# A minibinder for a Balneolaceae acyl-CoA thioesterase

The target was an acyl-CoA thioesterase from Balneolaceae.

Target sequence: MYRPEYDPDIFFHWKTLSVRFRDLDPLNHVNNSVFNTYFEEARIDFIHHVPEMKASMNEGKSFILAHLEMDYVSPVYSGERVIVGSSMKELGNSSVKGIQALYTESTKKLNAVCETTGVWFDLQRNRPARLPEISNPGQYLFKMNKNG

Starting binder: SRLGSVRKDFSRDGDHLTFDVRYEGFDLSSDEFAELRRRTKEVLEEKLRDLFGRPVEVNVTLVPRR

In silico complex, binder last:
């Protein structure tokens, strides 16, 4: 999976989160539930910064996570803050492919990367729904690093 | 050391809802994996039941590195 070096300009959305002591699993290699929580919180916050999606959520629609891939790159330690960058890779009719990276705030060291496919879903009808028309969708797209 | 990976897939076959979680490349003992599986299933089964209003089958597997 692509592992972007930290650059404040490559992601549209940034979320800062504090690492709590109880967020760390003694089995450091499998602390994926904590990373998943950080990525999920960032995705939810990102969606609320897209006005058309926020409005549609108030009408009983939500993303269902159809696919996720996450690579655990390096551990995160108690007392640190992490920053999660989030952007879209692809915007479909009923789906969004997303890309995220998680960094230790103080060092900018890459801790994890995540790629997702979210399906816009009508919870009342229990089926996929079309995404609302999004103004200037290019603003949300991931910008590749100029690295070789 | 080697990096671990997680893959999650949601699928629907009629009214049957399934959420598959694969932990790939982790170096875990049988006891460590059993605990990871139990915690993963417990959290996801509760969350997905709340979201869909009905049970969702959650399968958790460990895939060896290679």
């Amino acid at each position: 999976m692509y592992r972007p070096e930290y650059d404040p300009d490559i992601f549209f959305h940034w979320k800062t989160l504090s690492v709590r002591f109880r967020d760390l699993d003694p089995l450091n290699h499998v602390n994926n539930s904590v990373f998943n929580t950080y990525f999920e919180e960032a995705r939810i916050d990102f969606i609320h910064h897209v006005p058309e999606m926020k409005a549609s959520m108030n009408e009983g629609k939500s993303f269902i996570l159809a696919h996720l891939e996450m690579d655990y790159v390096s551990p995160v330690y108690s007392g640190e803050r992490v920053i999660v960058g989030s952007s879209m890779k692809e915007l479909g009719n009923s789906s969004v492919k997303g890309i995220q990276a998680l960094y230790t705030e103080s060092t900018k060291k890459l801790n994890a990367v995540c790629e997702t496919t979210g399906v816009w879903f009508d919870l009342q009808r229990n089926r996929p729904a079309r995404l609302p028309e999004i103004s200037n969708p290019g603003q949300y797209l991931f910008k590749m690093n100029k690295n070789g | 050391s080697r990096l671990g990976s997680v893959r999650k897939d949601f699928s629907r076959d009629g009214d049957h809802l399934t959420f598959d979680v694969r932990y790939e490349g982790f170096d875990l003992s049988s006891d460590e994996f059993a605990e990871l599986r139990r915690r993963t299933k417990e959290v996801l089964e509760e969350k997905l039941r709340d979201l869909f209003g009905r049970p969702v089958e959650v399968n958790v597997t460990l895939v060896p590195r290679r």

All structures, and all judgments of whether a substitution strengthened, weakened or preserved binding, were computed rather than measured.

## 1. G4R/K8R

When G4R/K8R was put into the binder, predicted affinity fell sharply. In the binder's first strand, G4 and K8 had made backbone hydrogen bonds with target Y72 and L68. The variant could not be placed reliably, so neither substitution could be singled out. The starting binder remained the parent sequence.

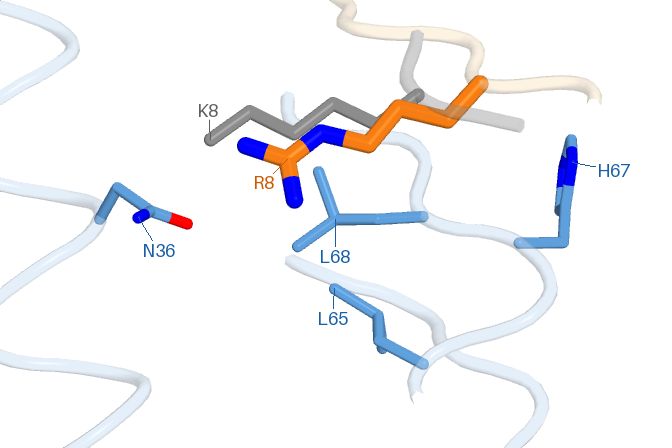
K8R laid onto the parent's pose, with the old side chain gray, the new one orange, and target N36, L65, H67 and L68 blue. Here and below, any dashes link polar atoms that lie close in one sampled model; the text goes by what most predictions agree on, which may be fewer bonds.

## 2. R7E

The computed effect of R7E was strongly unfavorable for binding. Binder R7 had formed a salt bridge with target E69, and the variant had no dependable binding mode. Repulsion between the two carboxylates was a plausible cause.

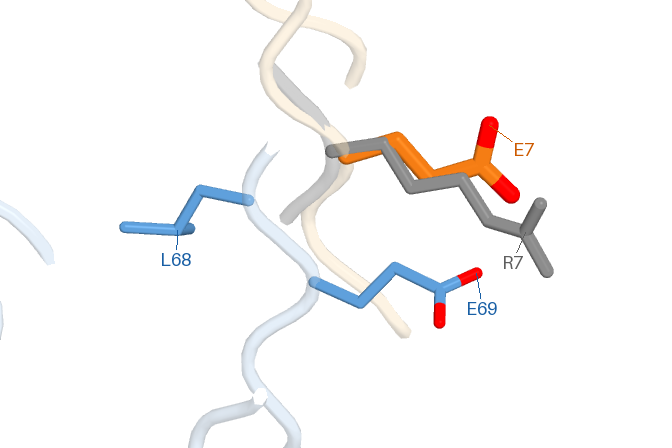
R7E laid onto the parent's pose, beside target L68 and E69.

## 3. R7T

R7T amounted to a neutral change in predicted binding and was not kept. Threonine gave up the salt bridge and only grazed target H67, L68 and E69. This suggested that glutamate's penalty had come from more than the loss of arginine.

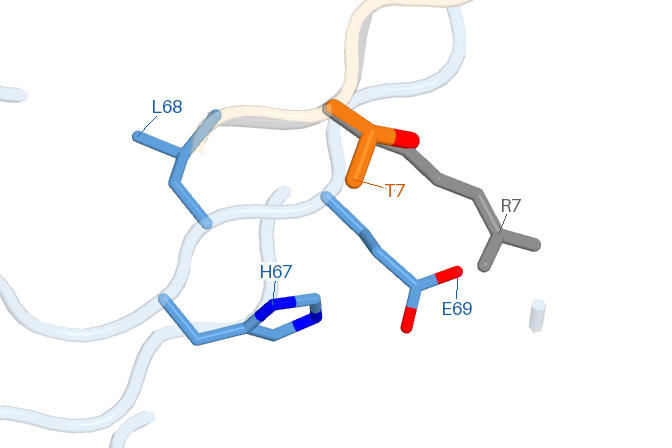
R7T with target H67, L68 and E69.

## 4. L51K/F52L

With L51K/F52L in the binder's helix, predicted affinity rose, and this design became the parent sequence. K51 preserved the packing against target I64 and L123 while adding a hydrogen bond to the F63 backbone, as suits a hydrocarbon stem ending in an amine. Binder L52 rested on target I64, whereas phenylalanine had also reached F121. Neither substitution was tested alone.

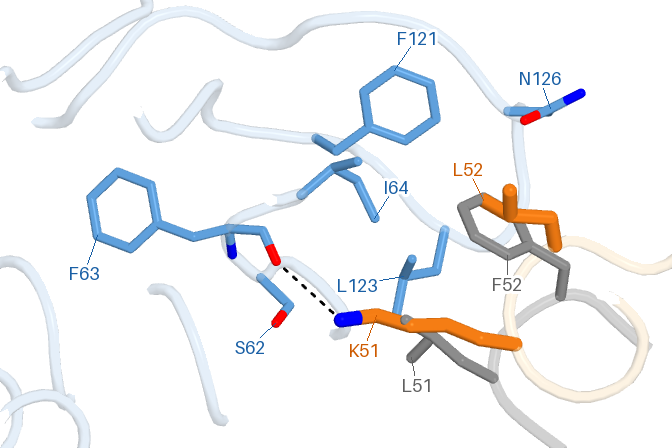
L51K/F52L with target S62, F63, I64, F121, L123 and N126.

## 5. G4N

G4N was modelled as highly unfavorable for binding. Glycine had paired with the backbone of target Y72, but no convincing complex emerged with asparagine. The position probably lacked room for a sizeable side chain, which would also fit the result for G4R/K8R.

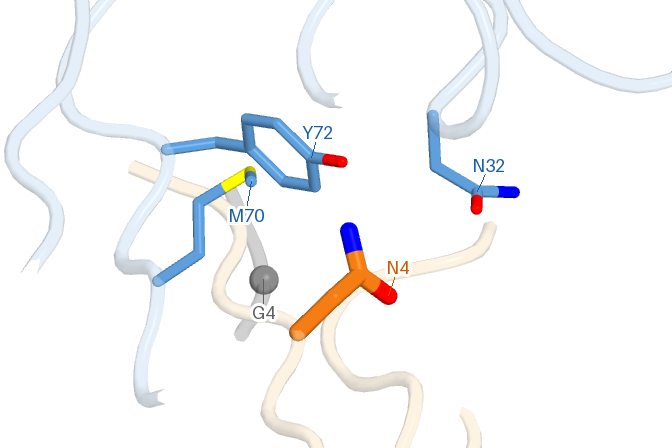
G4N laid onto the parent's pose, near target N32, M70 and Y72.

## 6. L3M/S5L

The prediction for L3M/S5L was a major setback. Binder L3 had hydrogen-bonded to the target Y72 backbone and lain against Y72 through P75, while binder S5 touched target D71. The variant's placement was uncertain, leaving the responsible substitution unknown.

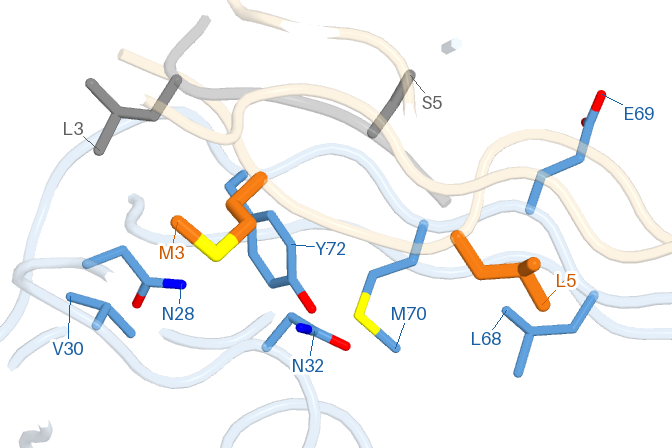
L3M/S5L laid onto the parent's pose, with target residues including E69, M70 and Y72.

## 7. F10Q

When F10Q was introduced, expected affinity dropped steeply, and no trustworthy pose remained. Phenylalanine had covered target I64 and A66 and paired with the A66 backbone. Polar glutamine was presumably a poor match for that nonpolar patch.

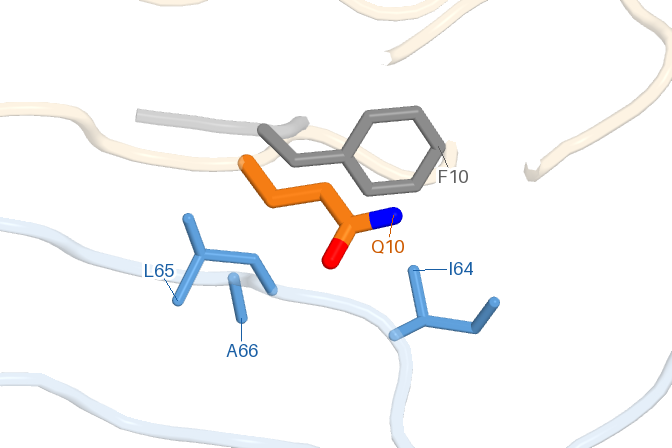
F10Q with target I64, L65 and A66.

## 8. K8M

K8M had a favorable effect on predicted binding and entered the parent sequence. Methionine retained lysine's packing and backbone pairing with target L68 and added a hydrogen bond from its backbone to H67. A flexible, uncharged chain may have suited the neighboring leucine better. Elsewhere, binder V6 met target N32 and binder R39 formed a salt bridge with target D25, while binder R7 lost its bridge to target E69.

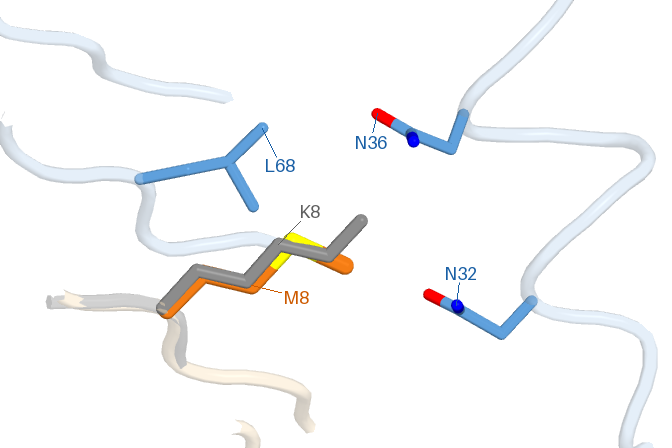
K8M with target N32, N36 and L68.

## 9. R12Y

R12Y was a setback for computed binding. Arginine had hydrogen-bonded to the backbone of target N126, which tyrosine merely brushed. The salt bridge from binder R39 to target D25 also disappeared, so the cost was not necessarily local.

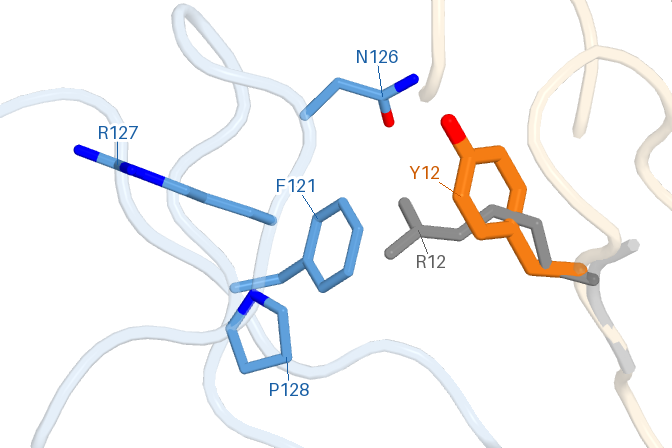
R12Y with target F121, N126, R127 and P128.

## 10. R2K/R12Q

With R2K/R12Q in place, predicted affinity held, and the parent sequence stood. Binder K2, in a loop, gained a salt bridge with target D71, whereas Q12 lost the bond to target N126. Binder M8 reached target N36, and binder F26 replaced V6 and Y23 against target N32. Gains and losses may have cancelled.

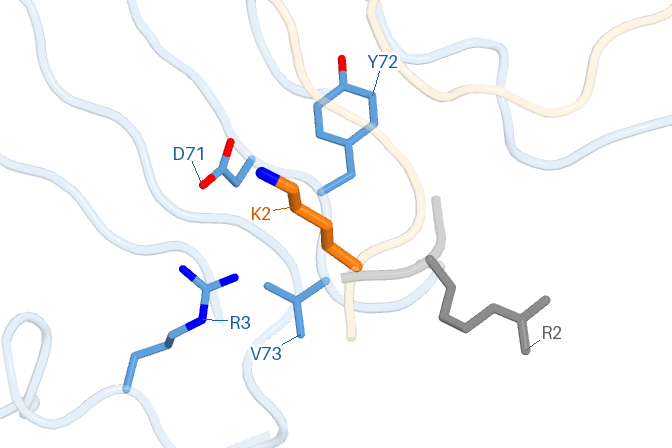
R2K with target R3, D71, Y72 and V73.

## 11. S5K/R7H/R54T

The modelled effect of S5K/R7H/R54T was very unfavorable for binding. K5 touched target D71 without serine's hydrogen bond, H7 stayed against target E69, and T54 lost a glancing contact with target N126. Binder V6 and Y23 also left target N32. Lost hydrogen bonds may have contributed, but no single substitution could be blamed.

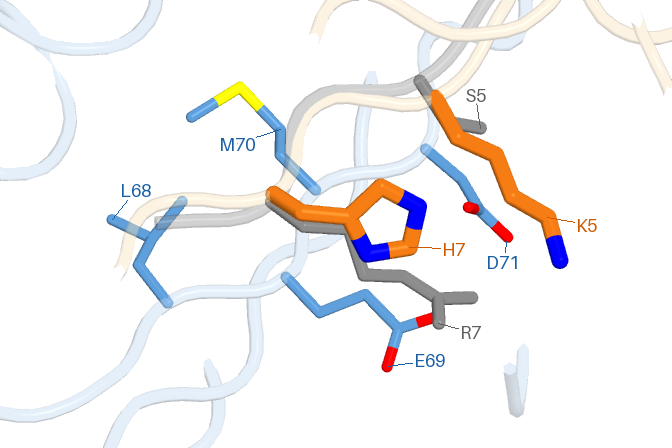
S5K/R7H with target L68, E69, M70 and D71.

## 12. V43E

V43E came out neutral for predicted binding and was not retained. Neither side chain at this helix position engaged the target consistently, which probably explained why the new charge was tolerated.

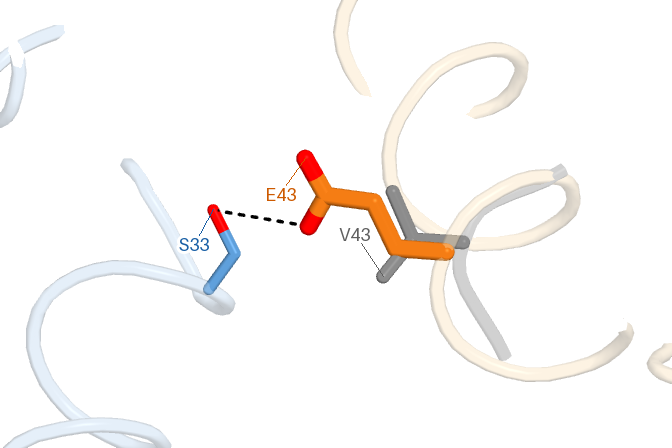
V43E with target S33.

## 13. S1Q/M8W/E32K

When the binder received S1Q/M8W/E32K, computed affinity fell greatly. W8 kept the backbone pairing with target L68 and spread onto N36, L65 and H67. Binder residue 1 remained peripheral, and residue 32 still leaned on target L27. The contacts did not explain the decline, although tryptophan's bulk might have strained the fit.

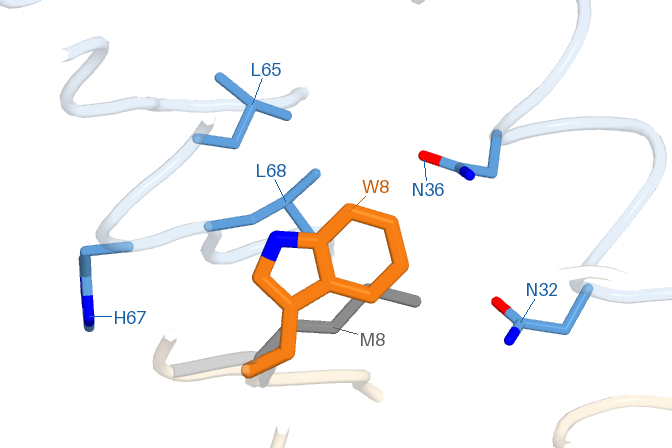
M8W with target N32, N36, L65, H67 and L68.

## 14. R7V/M8Y/L36V

R7V/M8Y/L36V was strongly unfavorable for predicted binding. Y8 added a hydrogen bond to target N32 and packing against N32 and N36, but both valines made less contact than their predecessors. Binder L3, V6 and R39 lost contacts with target P75, Y72 and D25, respectively. Again, an aromatic at position 8 touched more of the target within a poorer design.

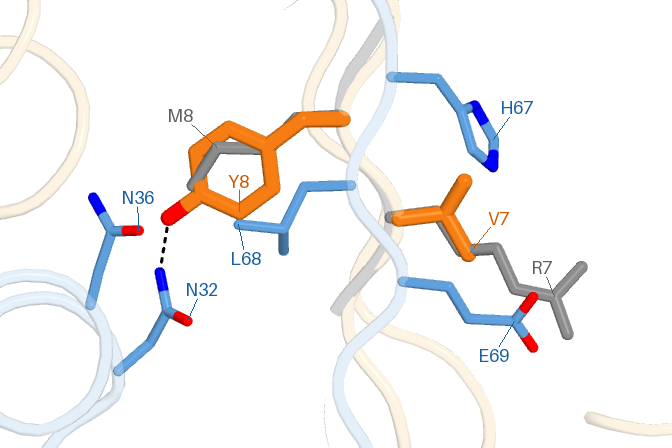
R7V/M8Y with target N32, N36, H67, L68 and E69.

## 15. M8S/F19A/L28I

M8S/F19A/L28I was a large setback in modelled binding. Serine preserved the backbone hydrogen bonds but lost methionine's packing against target L68, and binder F10 shifted from target I64 to L65. Binder positions 19 and 28 had at most marginal target contact, though removing the F19 ring could have loosened the binder's own core.

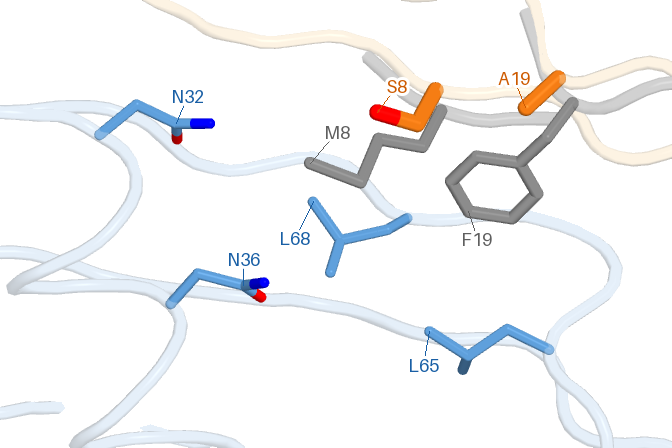
M8S/F19A with target N32, N36, L65 and L68.

## 16. R7T/K51L/R54Q

On introduction of R7T/K51L/R54Q, predicted affinity fell. L51 lay against target I64 and L123 but could not make lysine's hydrogen bond to F63. Binder Q54 gained a hydrogen bond to target N126, while binder Y23 lost one to target N32. T7 only skimmed the target and had earlier been neutral, making the loss of K51 a reasonable but unproven explanation.

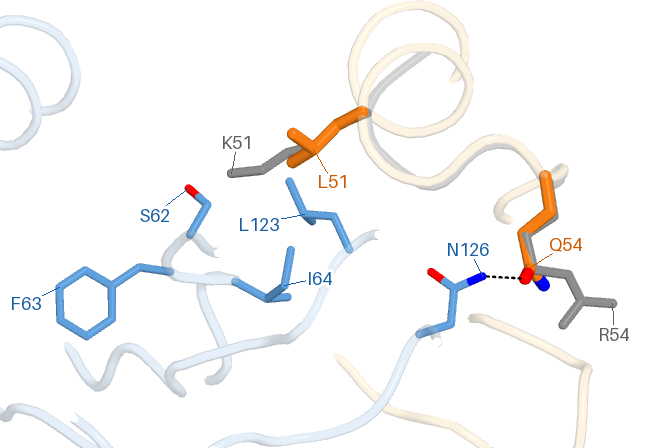
K51L/R54Q with target S62, F63, I64, L123 and N126.

## 17. R65P

The expected effect of R65P on binding was neutral, and the parent sequence was unchanged. Neither residue at this loop position made lasting contact with the target.

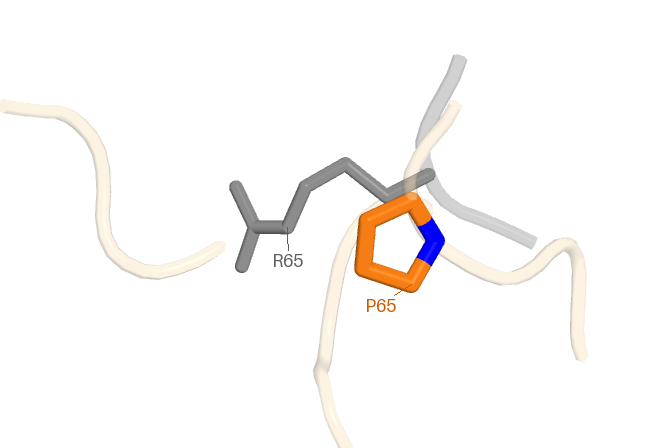
R65P, with no target residue near enough to be drawn.

## 18. R2K/R7T/L44H

R2K/R7T/L44H was an improvement in predicted binding and was adopted. K2 again formed the salt bridge with target D71 that R2 had lacked, T7 left target E69, and H44 gained a light touch on target N36. Binder M8, F26 and R39 gained packing against target N36, N32 and N31, respectively, while binder S5 and M8 lost hydrogen bonds to target D71 and H67. R2K and R7T had each appeared in neutral designs, but L44H was never tested alone, so the credit belonged to the combination.

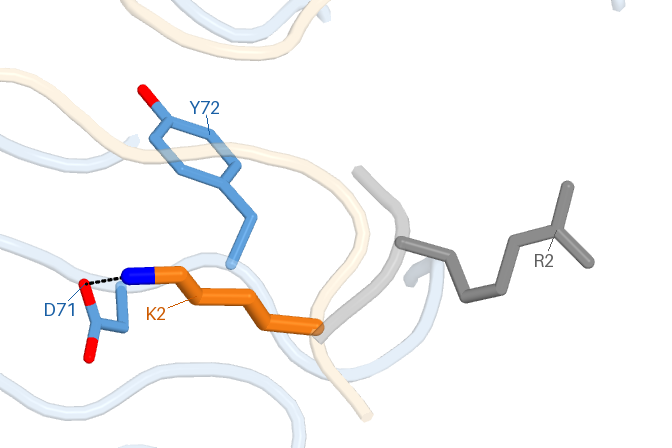
R2K with target D71 and Y72.

## What the predictions favored

Design 18 was the best overall, with predicted binding far better than at the start. It carried R2K/R7T/K8M/L44H/L51K/F52L, and its interface was modelled with confidence.

Final binder: SKLGSVTMDFSRDGDHLTFDVRYEGFDLSSDEFAELRRRTKEVHEEKLRDKLGRPVEVNVTLVPRR

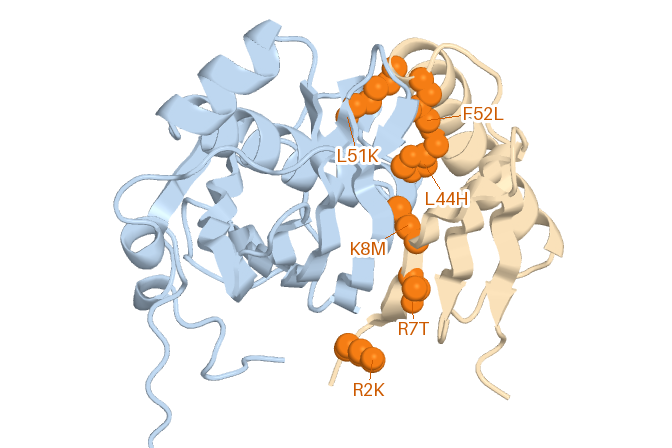
The final complex, with the target pale blue, the binder pale orange and the substituted side chains as orange spheres.

The predictions favored a binder strand paired, backbone to backbone, with target A66, L68, M70 and Y72. Along it, they favored leucine at position 3 against target Y72 through P75, glycine at 4, flexible methionine at 8 against target L68 and N36, and phenylalanine at 10 over target I64 and A66. Binder K2, D9 and R12 supplied polar links to target D71, H67 and N126.

On the binder's helix, the preferred arrangement set K47 against target E40, nonpolar L52 against target I64 and F121, and K51 across target I64 with hydrogen bonds to S62 and F63. Binder F26, L36 and R39 covered target N31 through S33. Positions 43 and 65 tolerated the substitutions tried, and position 7 did not need its salt bridge.

The predictions argued against asparagine at binder position 4, glutamate at 7, glutamine at 10 and tyrosine at 12. Arginine, serine and aromatics at 8 also appeared best avoided, although each was tested only alongside other substitutions.